# Side-chain changes in a nanobody against a SnoaL-like protein

The target, a SnoaL-like domain-containing protein: MQALEKTLAQRTAFADTWIGAWNSRDLDRVLALYAEDSEMVSDKIIKLGFDPNGRLRGKDNLRAYWGRALPLRPKLHFTLINAFVSPDSLVVFYRDELGHEICEYLRLNADGKIVQGSANHLHG

The starting binder, a nanobody: AVQLQASGGGFVQPGGSLRLSCAASGFTFSYYTMGWFRQAPGKEREFVSAISVAGTITYYADSVKGRFTISRDNSKNTVYLQMNSLRAEDTATYYCAALLPGALYLDDAEKYDYWGQGTQVTVSS

Co-folded model of the target and the binder:
């Protein structure tokens, strides 16, 4: 019971940090949360032409991808709705500036860095 | 230069209240989860409480839960600790600290980058 309460508090505080990093529009703040060999899956990776399967690996590739994506969203603003936890991961449930709801799956390593992430949209 | 200036300590009788403040400068305060730790003479530093960057999540050590309330005002670069129902065992130097961005464990002092100089709280009957 106390172990679950602590885990939830820690993962939800991490979700708050993740949301804040994106809202700052400071790409270095965002990338600091990710491991060097992290992997990201998103339909936006396909749409921006970075990979036909929507999958990128490595912090340099994520920097290039998000460096191109951020200027396309000058009004970006995420609002945290809730967070969901598992033994090694969390899902950040949030709403973007266009009213779209997203569940961001984030798997963490032992140091608390994101090693795997995916953006999962409600109704596309 | 980074500064965390803790204040508001003092002498108080058991059952009394104090409010600590910690004013931050030299870094972007709103990017950091903030924590309070305390250390009594001859004891190891122990975790008291933490608050997430937007203030929406708070976490407390069991020994203070229900008696202490952490809060923050990002427009004033300040974190607070309201201490109610104080007991003799709460006597300690209280330190505020800023958590390394992306660190997962709120109660791991080794993951806190910036530390204040502390303010003394003494609870005596």
């Amino acid at each position: 019971m106390q172990a679950l309460e602590k885990t939830l508090a820690q993962r939800t505080a991490f979700a708050d940090t993740w949301i804040g990093a994106w809202n700052s529009r400071d790409l270095d703040r965002v990338l600091a949360l990710y491991a060097e060999d992290s992997e990201m899956v998103s339909d936006k990776i396909i749409k921006l032409g970075f990979d036909p399967n929507g999958r990128l690996r490595g912090k340099d590739n994520l920097r290039a991808y998000w460096g191109r994506a951020l200027p396309l969203r000058p009004k970006l603003h995420f609002t945290l709705i809730n967070a969901f936890v598992s033994p090694d991961s969390l899902v950040v449930f949030y709403r973007d500036e266009l009213g779209h709801e997203i569940c961001e799956y984030l798997r963490l390593n032992a140091d608390g860095k994101i090693v795997q992430g995916s953006a999962n949209h409600l109704h596309g | 230069a980074v500064q965390l200036q803790a204040s508001g300590g003092g002498f108080v009788q058991p059952g009394g209240s104090l409010r600590l403040s910690c004013a931050a400068s030299g870094f972007t305060f709103s990017y950091y989860t903030m924590g309070w730790f305390r250390q009594a003479p001859g004891k190891e530093r122990e975790f008291v409480s933490a608050i997430s960057v937007a203030g929406t999540i708070t976490y407390y050590a069991d020994s203070v839960k229900g008696r202490f309330t952490i809060s923050r005002d990002n427009s004033k670069n300040t974190v607070y600790l309201q201490m109610n129902s104080l007991r003799a065992e709460d006597t300690a130097t209280y330190y505020c600290a800023a958590l390394l961005p992306g660190a997962l464990y709120l109660d791991d002092a080794e993951k806190y980058d910036y530390w204040g100089q502390g303010t003394q709280v003494t609870v005596s009957s």

The site is mostly helical. The target stretch from Glu5 to Thr17 presents small Ala9 and Ala13 among polar and charged neighbors, including Lys6, Gln10 and Asp16. Ser24 and Arg29 offer a second patch, and the strand residues Leu108 and Gly112 a third.

Residues are numbered sequentially along each chain, with no antibody scheme. All structures and outcomes here are computed rather than measured, so real binding may differ. Each candidate is compared with the parent, the best design up to that point.

## L104Y

Q: Is binding lost with L104Y?

A: Yes, predicted binding declines sharply. In the binder's CDR3 loop, Leu104 nestles against the target's Gln10, Leu108 and Gly112. With tyrosine, the model finds no reliable binding arrangement, perhaps because the longer, rigid ring does not fit there.

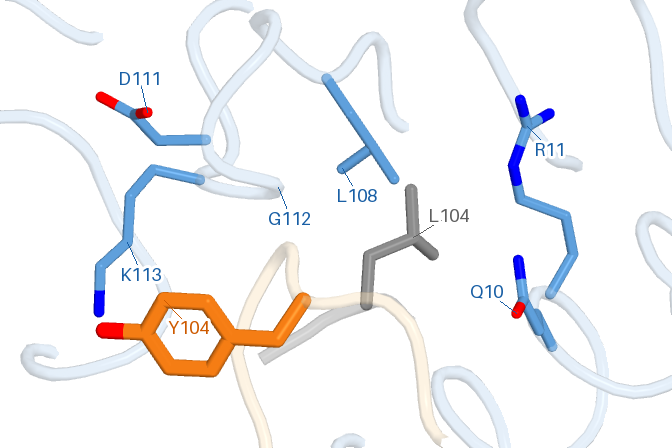
L104Y overlaid on the parent's pose, with the old side chain gray, the new one orange, and target residues including Gln10, Leu108 and Gly112 blue. Dashes in these pictures mark polar contacts in a single prediction; the description keeps to bonds found in a majority of the models.

## Y105L

Q: Tighter or looser binding after Y105L?

A: Much looser, in the prediction. Tyr105 of CDR3 only grazes the target's Gln10 and Ala110, yet the leucine version cannot be placed with confidence. Such light contacts do not explain so large a drop.

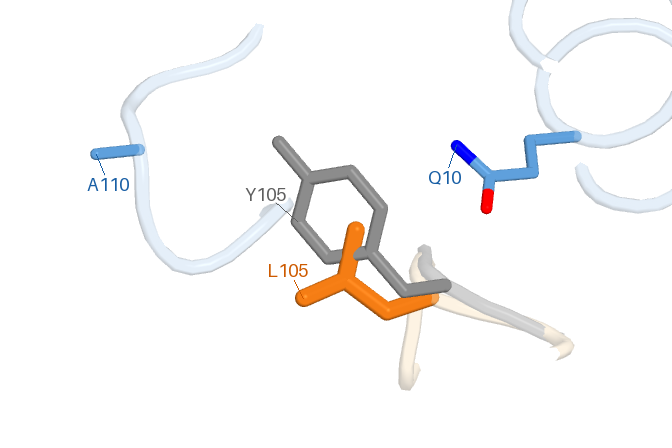
Y105L beside target Gln10 and Ala110.

## Y31R

Q: Does Y31R weaken or strengthen the binder's grip?

A: It greatly weakens the modelled grip. Tyr31, in CDR1, rests against the target's Ser24 and Arg29, and replacing it leaves the docking uncertain. Arginine removes the ring and would bring a positive charge near Arg29, either of which could hurt.

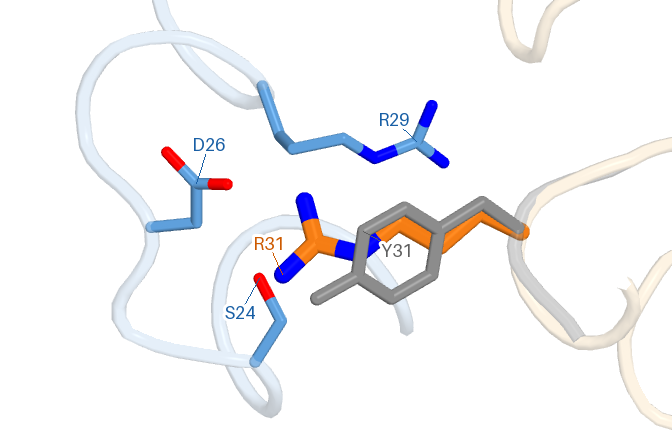
Y31R overlaid on the parent's pose, near target Ser24, Asp26 and Arg29.

## Y31L

Q: I'm deciding whether to order Y31L. Does it bind better or worse than the parent?

A: Far worse, the model predicts. Leucine is uncharged, but it too yields no dependable complex, so repulsion alone cannot account for this position. A branched side chain may be a poor substitute for a flat ring against target Arg29.

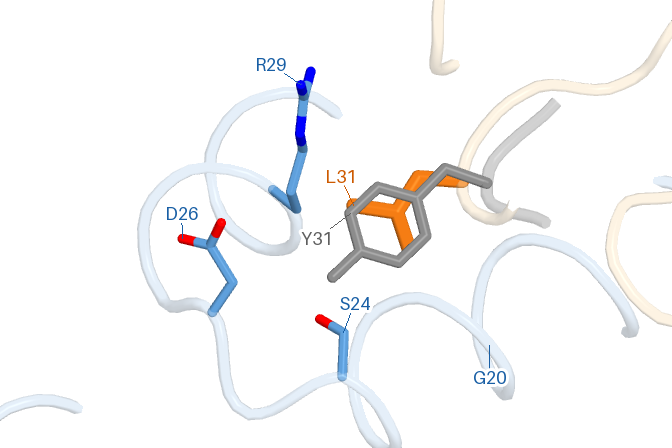
Y31L with target Gly20, Ser24, Asp26 and Arg29.

## Y31A

Q: Is binding lost with Y31A?

A: Yes, expected binding falls steeply, again without a settled pose. Alanine is too small to crowd anything, which suggests that all three replacements miss something tyrosine supplies, probably its broad contact with target Ser24 and Arg29.

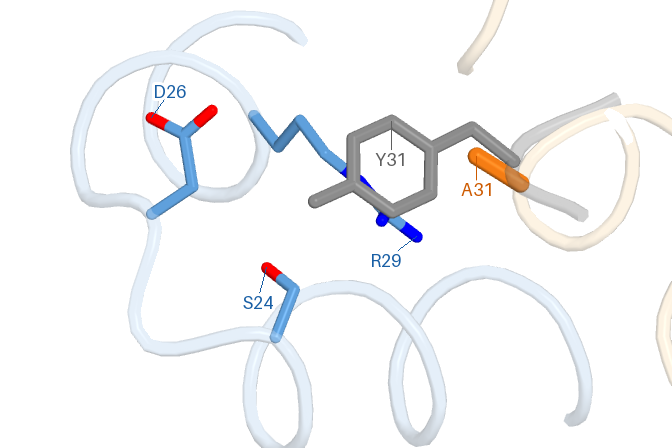
Y31A with target Ser24, Asp26 and Arg29.

## I57V

Q: Tighter or looser after I57V?

A: Tighter, by prediction, and this candidate becomes the parent. Ile57 in CDR2 lies across the target's Ala9, Thr12 and Ala13. Valine keeps the first two contacts, and the third reappears in later models that carry it. One carbon shorter but still branched and nonpolar, it may sit more comfortably against the helix.

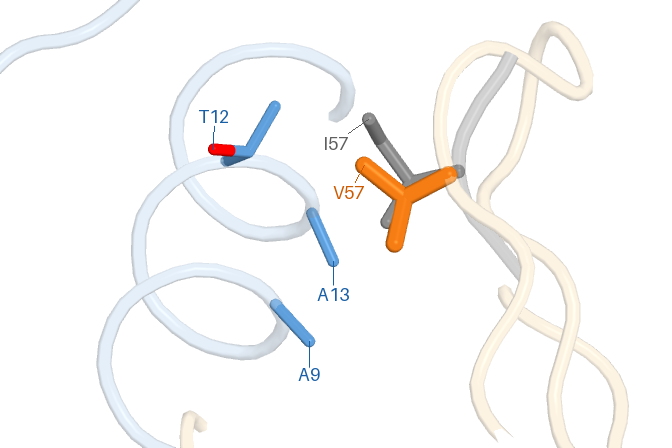
I57V against target Ala9, Thr12 and Ala13.

## A54S

Q: Could you tell me whether A54S weakens or strengthens the grip?

A: It strengthens the predicted grip and is carried forward with I57V. Ala54 in CDR2 hydrogen-bonds to target Asp16 through its backbone. Serine keeps that bond and adds one from its hydroxyl, a good partner for a carboxylate. Binder Thr56 loses its own bond to Asp16, but the trade appears worthwhile.

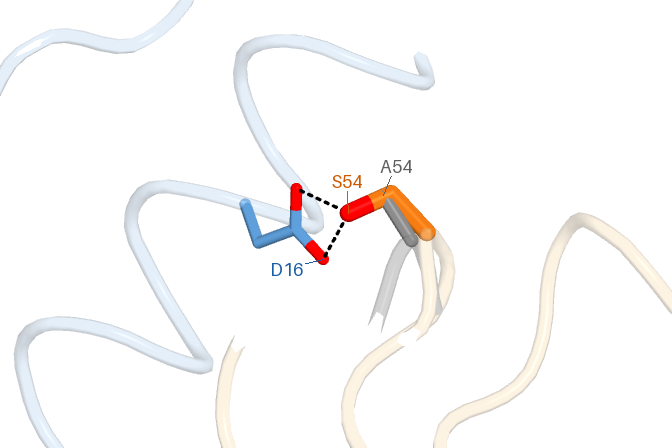
A54S beside target Asp16.

## P101W

Q: Suppose I order P101W. Does it bind better or worse than the parent?

A: Much worse; computed binding drops. Pro101 in CDR3 just brushes target Leu33 and Lys113. Tryptophan gains contact with target Ala32, but binder Leu106 loses its backbone hydrogen bond to target Gln10. Exchanging a rigid proline for a bulky residue may reshape the loop.

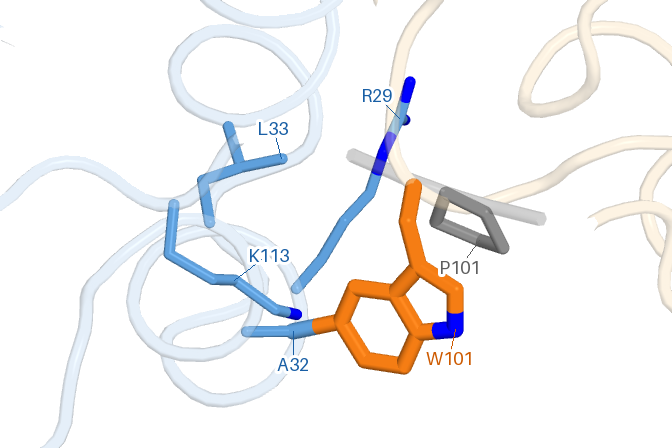
P101W among target Arg29, Ala32, Leu33 and Lys113.

## V57N

Q: Is binding lost with V57N?

A: Yes, predicted binding declines heavily, and no convincing pose emerges. Binder Val57 covers target Ala9, Thr12 and Ala13. Asparagine is similar in size, but its amide would probably find few hydrogen-bond partners on this methyl-rich patch.

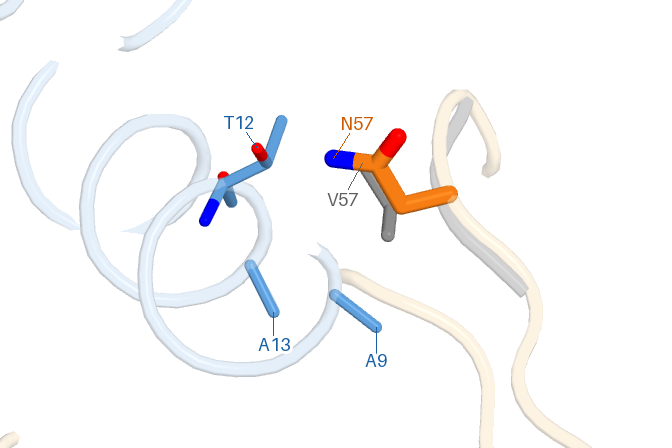
V57N overlaid on the parent's pose, with target Ala9, Thr12 and Ala13.

## V53R

Q: Tighter or looser after V53R?

A: Far looser, according to the model. Val53 in CDR2 presses against target Asp16 and Thr17 while its backbone bonds to Asp16. Arginine could in principle pair with that aspartate, yet the complex becomes uncertain. Its bulk may prevent the close approach the backbone bond needs.

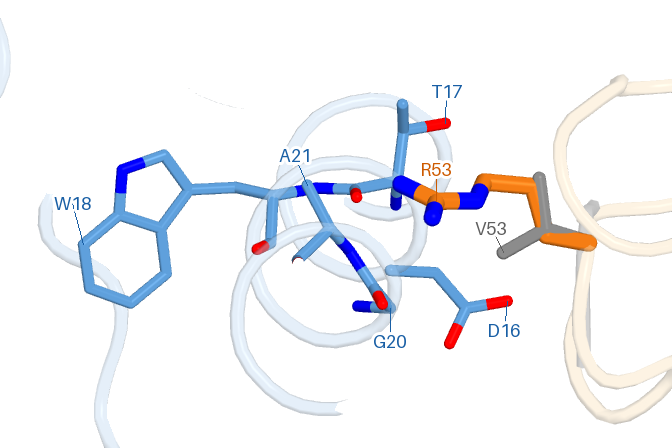
V53R overlaid on the parent's pose, with target residues including Asp16 and Thr17.

## G55E

Q: Does G55E weaken or strengthen the grip?

A: It weakens the expected grip considerably. At this CDR2 position, both glycine and glutamate hardly reach target Asp16, but after the change binder Val53 loses contact with target Thr17. The loop may need glycine's flexibility, or a negative charge may be unwelcome near Asp16.

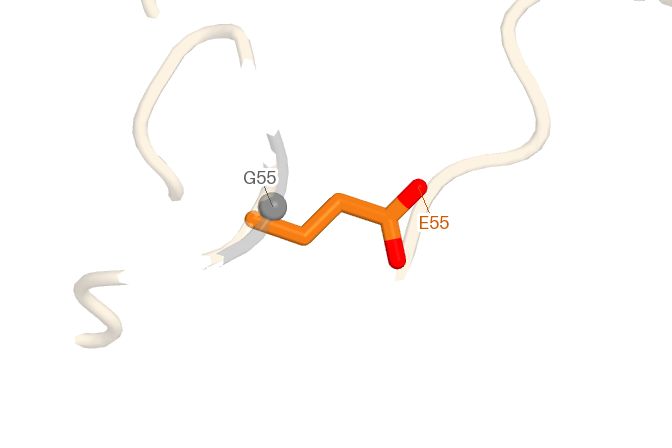
G55E, with no target residue close enough to draw.

## V57K

Q: I'm considering ordering V57K. Is it better or worse than the parent?

A: Much worse; predicted binding drops and the binder has no clear placement. Lysine puts a long, charged chain where valine meets target Ala9, Thr12 and Ala13. Together with the asparagine and isoleucine results, this points to a preference for something compact and nonpolar.

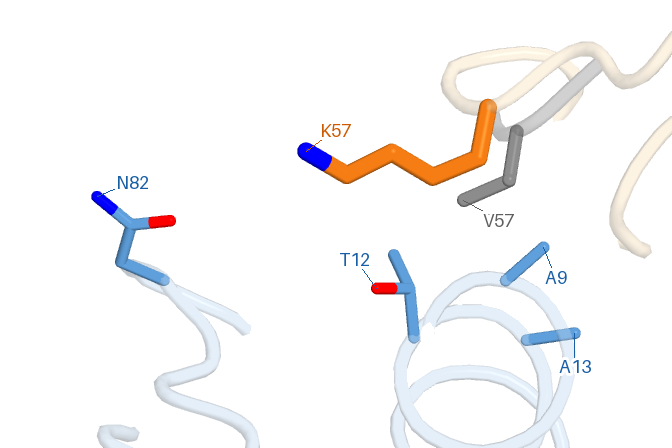
V57K with target Ala9, Thr12, Ala13 and Asn82.

## Y59K

Q: Is binding lost with Y59K?

A: Yes, modelled binding declines severely. Tyr59 in CDR2 lies against target Lys6 and Ala9, whereas the lysine version gives no trustworthy pose. Losing the ring's packing surface is a likely cause, possibly compounded by repulsion from Lys6.

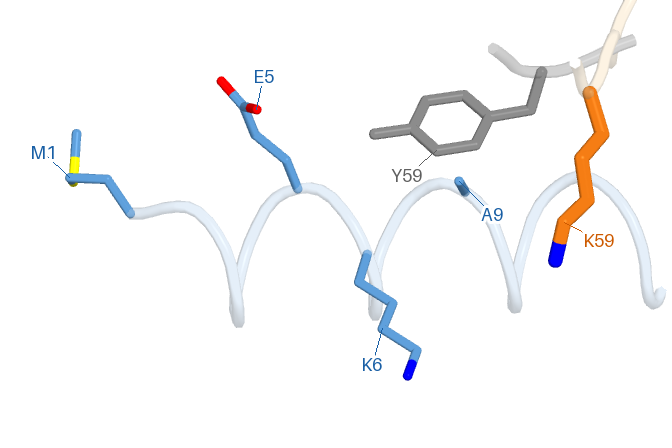
Y59K near target Met1, Glu5, Lys6 and Ala9.

## L100D

Q: Tighter or looser after L100D?

A: Tighter in the prediction, so L100D joins I57V and A54S in the parent. Neither leucine nor aspartate at this CDR3 position touches the target consistently, so contacts do not explain the gain. An indirect effect on loop shape is possible.

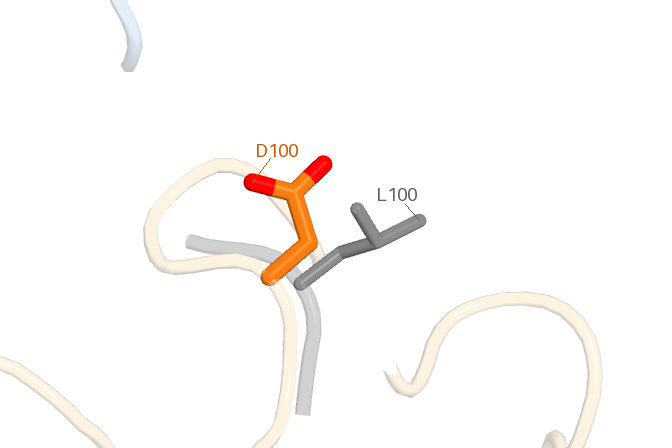
L100D, with no target residue near enough to show.

## Y59Q

Q: Would Y59Q weaken or strengthen the grip?

A: It greatly weakens the computed grip. In this parent, Tyr59 spans target Glu5, Lys6 and Ala9, while glutamine meets Met1 and Ala9. Elsewhere, binder Leu106 gains contact with target Ala13 and binder Leu104 loses target Gln10. Since neutral glutamine also fares badly, the missing ring looks like the problem it shares with lysine.

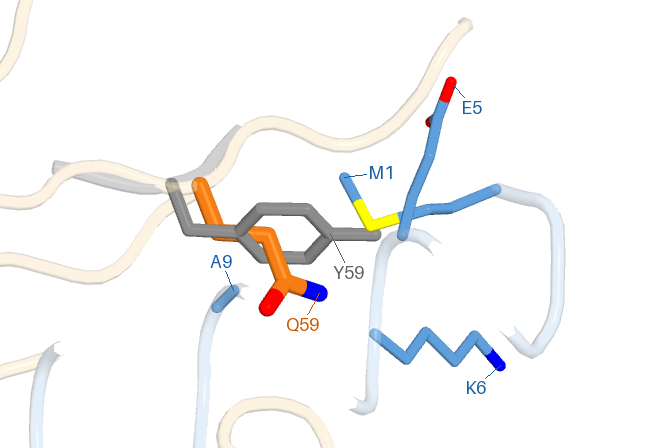
Y59Q near target Met1, Glu5, Lys6 and Ala9.

## Y105E

Q: Before I order Y105E, does it bind better or worse than the parent?

A: Neither; predicted binding is about the same, and the parent stays. Binder Tyr105 now leans on target Gln10, while glutamate only skims Gln10 and Ala110. The ring therefore seems dispensable here. Leucine's poor showing might reflect a preference for a polar group, though that change was made in a different parent.

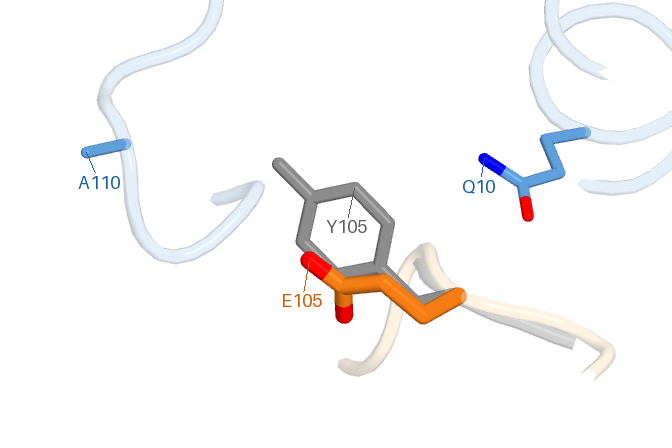
Y105E beside target Gln10 and Ala110.

## S52I

Q: Is binding lost with S52I?

A: Yes, expected binding falls a long way, leaving the pose unresolved. Ser52 in CDR2 tucks against target Ala13 and Asp16 and hydrogen-bonds to the latter. Isoleucine lacks the hydroxyl and probably crowds the helix.

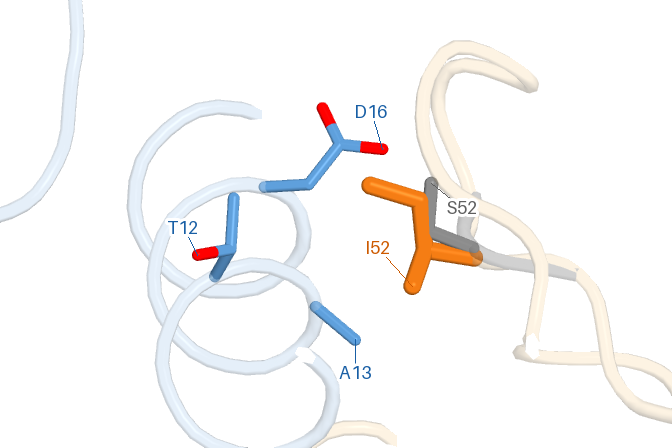
S52I overlaid on the parent's pose, with target Thr12, Ala13 and Asp16.

## L104D

Q: Tighter or looser after L104D?

A: Looser, the model predicts. Binder Leu104 contacts target Gln10, Phe14, Leu108 and Gly112. Aspartate keeps Phe14 and Leu108 and forms a salt bridge with target Arg11. Binder Lys111 also gains a bridge to target Asp111, and binder Asp107 settles against target Lys6. These gains apparently cannot repay the cost of placing a charge against nonpolar residues, although the drop is milder than tyrosine's was.

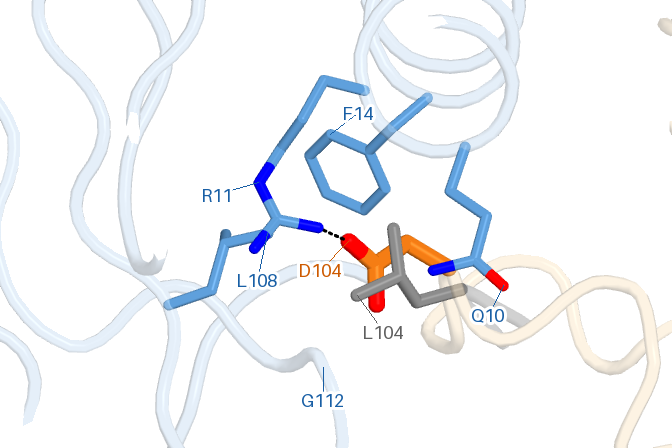
L104D among target Gln10, Arg11, Phe14, Leu108 and Gly112.

## The resulting design

The best of the series is I57V+A54S+L100D, with a confidently modelled interface and far better predicted binding than the start.

Its sequence: AVQLQASGGGFVQPGGSLRLSCAASGFTFSYYTMGWFRQAPGKEREFVSAISVSGTVTYYADSVKGRFTISRDNSKNTVYLQMNSLRAEDTATYYCAALDPGALYLDDAEKYDYWGQGTQVTVSS

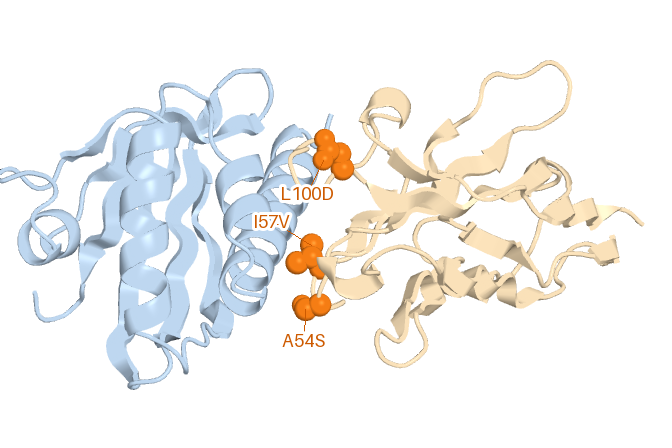
The final complex, with the target pale blue, the binder pale orange and the side chains of I57V+A54S+L100D as orange spheres.

## What this target wants from a binder

The predictions favor a compact CDR2 that surrounds target Asp16 with hydrogen bonds, from the hydroxyls of Ser52 and Ser54 and the backbone of Val53 and Ser54, with glycine kept at 55. Binder position 57 does best with small, nonpolar valine over target Ala9, Thr12 and Ala13.

They also favor tyrosine at binder positions 31 and 59, facing target Arg29 and Lys6 respectively, and leucine at 104 against target Phe14 and Leu108. Nearby in CDR3, aspartate is preferred to leucine at 100 for unclear reasons, and 105 accepts glutamate as well as tyrosine. The final model also links binder Lys65 to target Glu5 and binder Asp107 to target Lys6 by salt bridges, and the binder's Leu106 backbone to target Gln10, though no candidate changes those positions.

On these predictions, avoid bulky replacements at binder positions 52, 53, 101 and 104, polar or charged side chains at 57, acids at 55 and 104, leucine at 105, and loss of the ring at 31 or 59.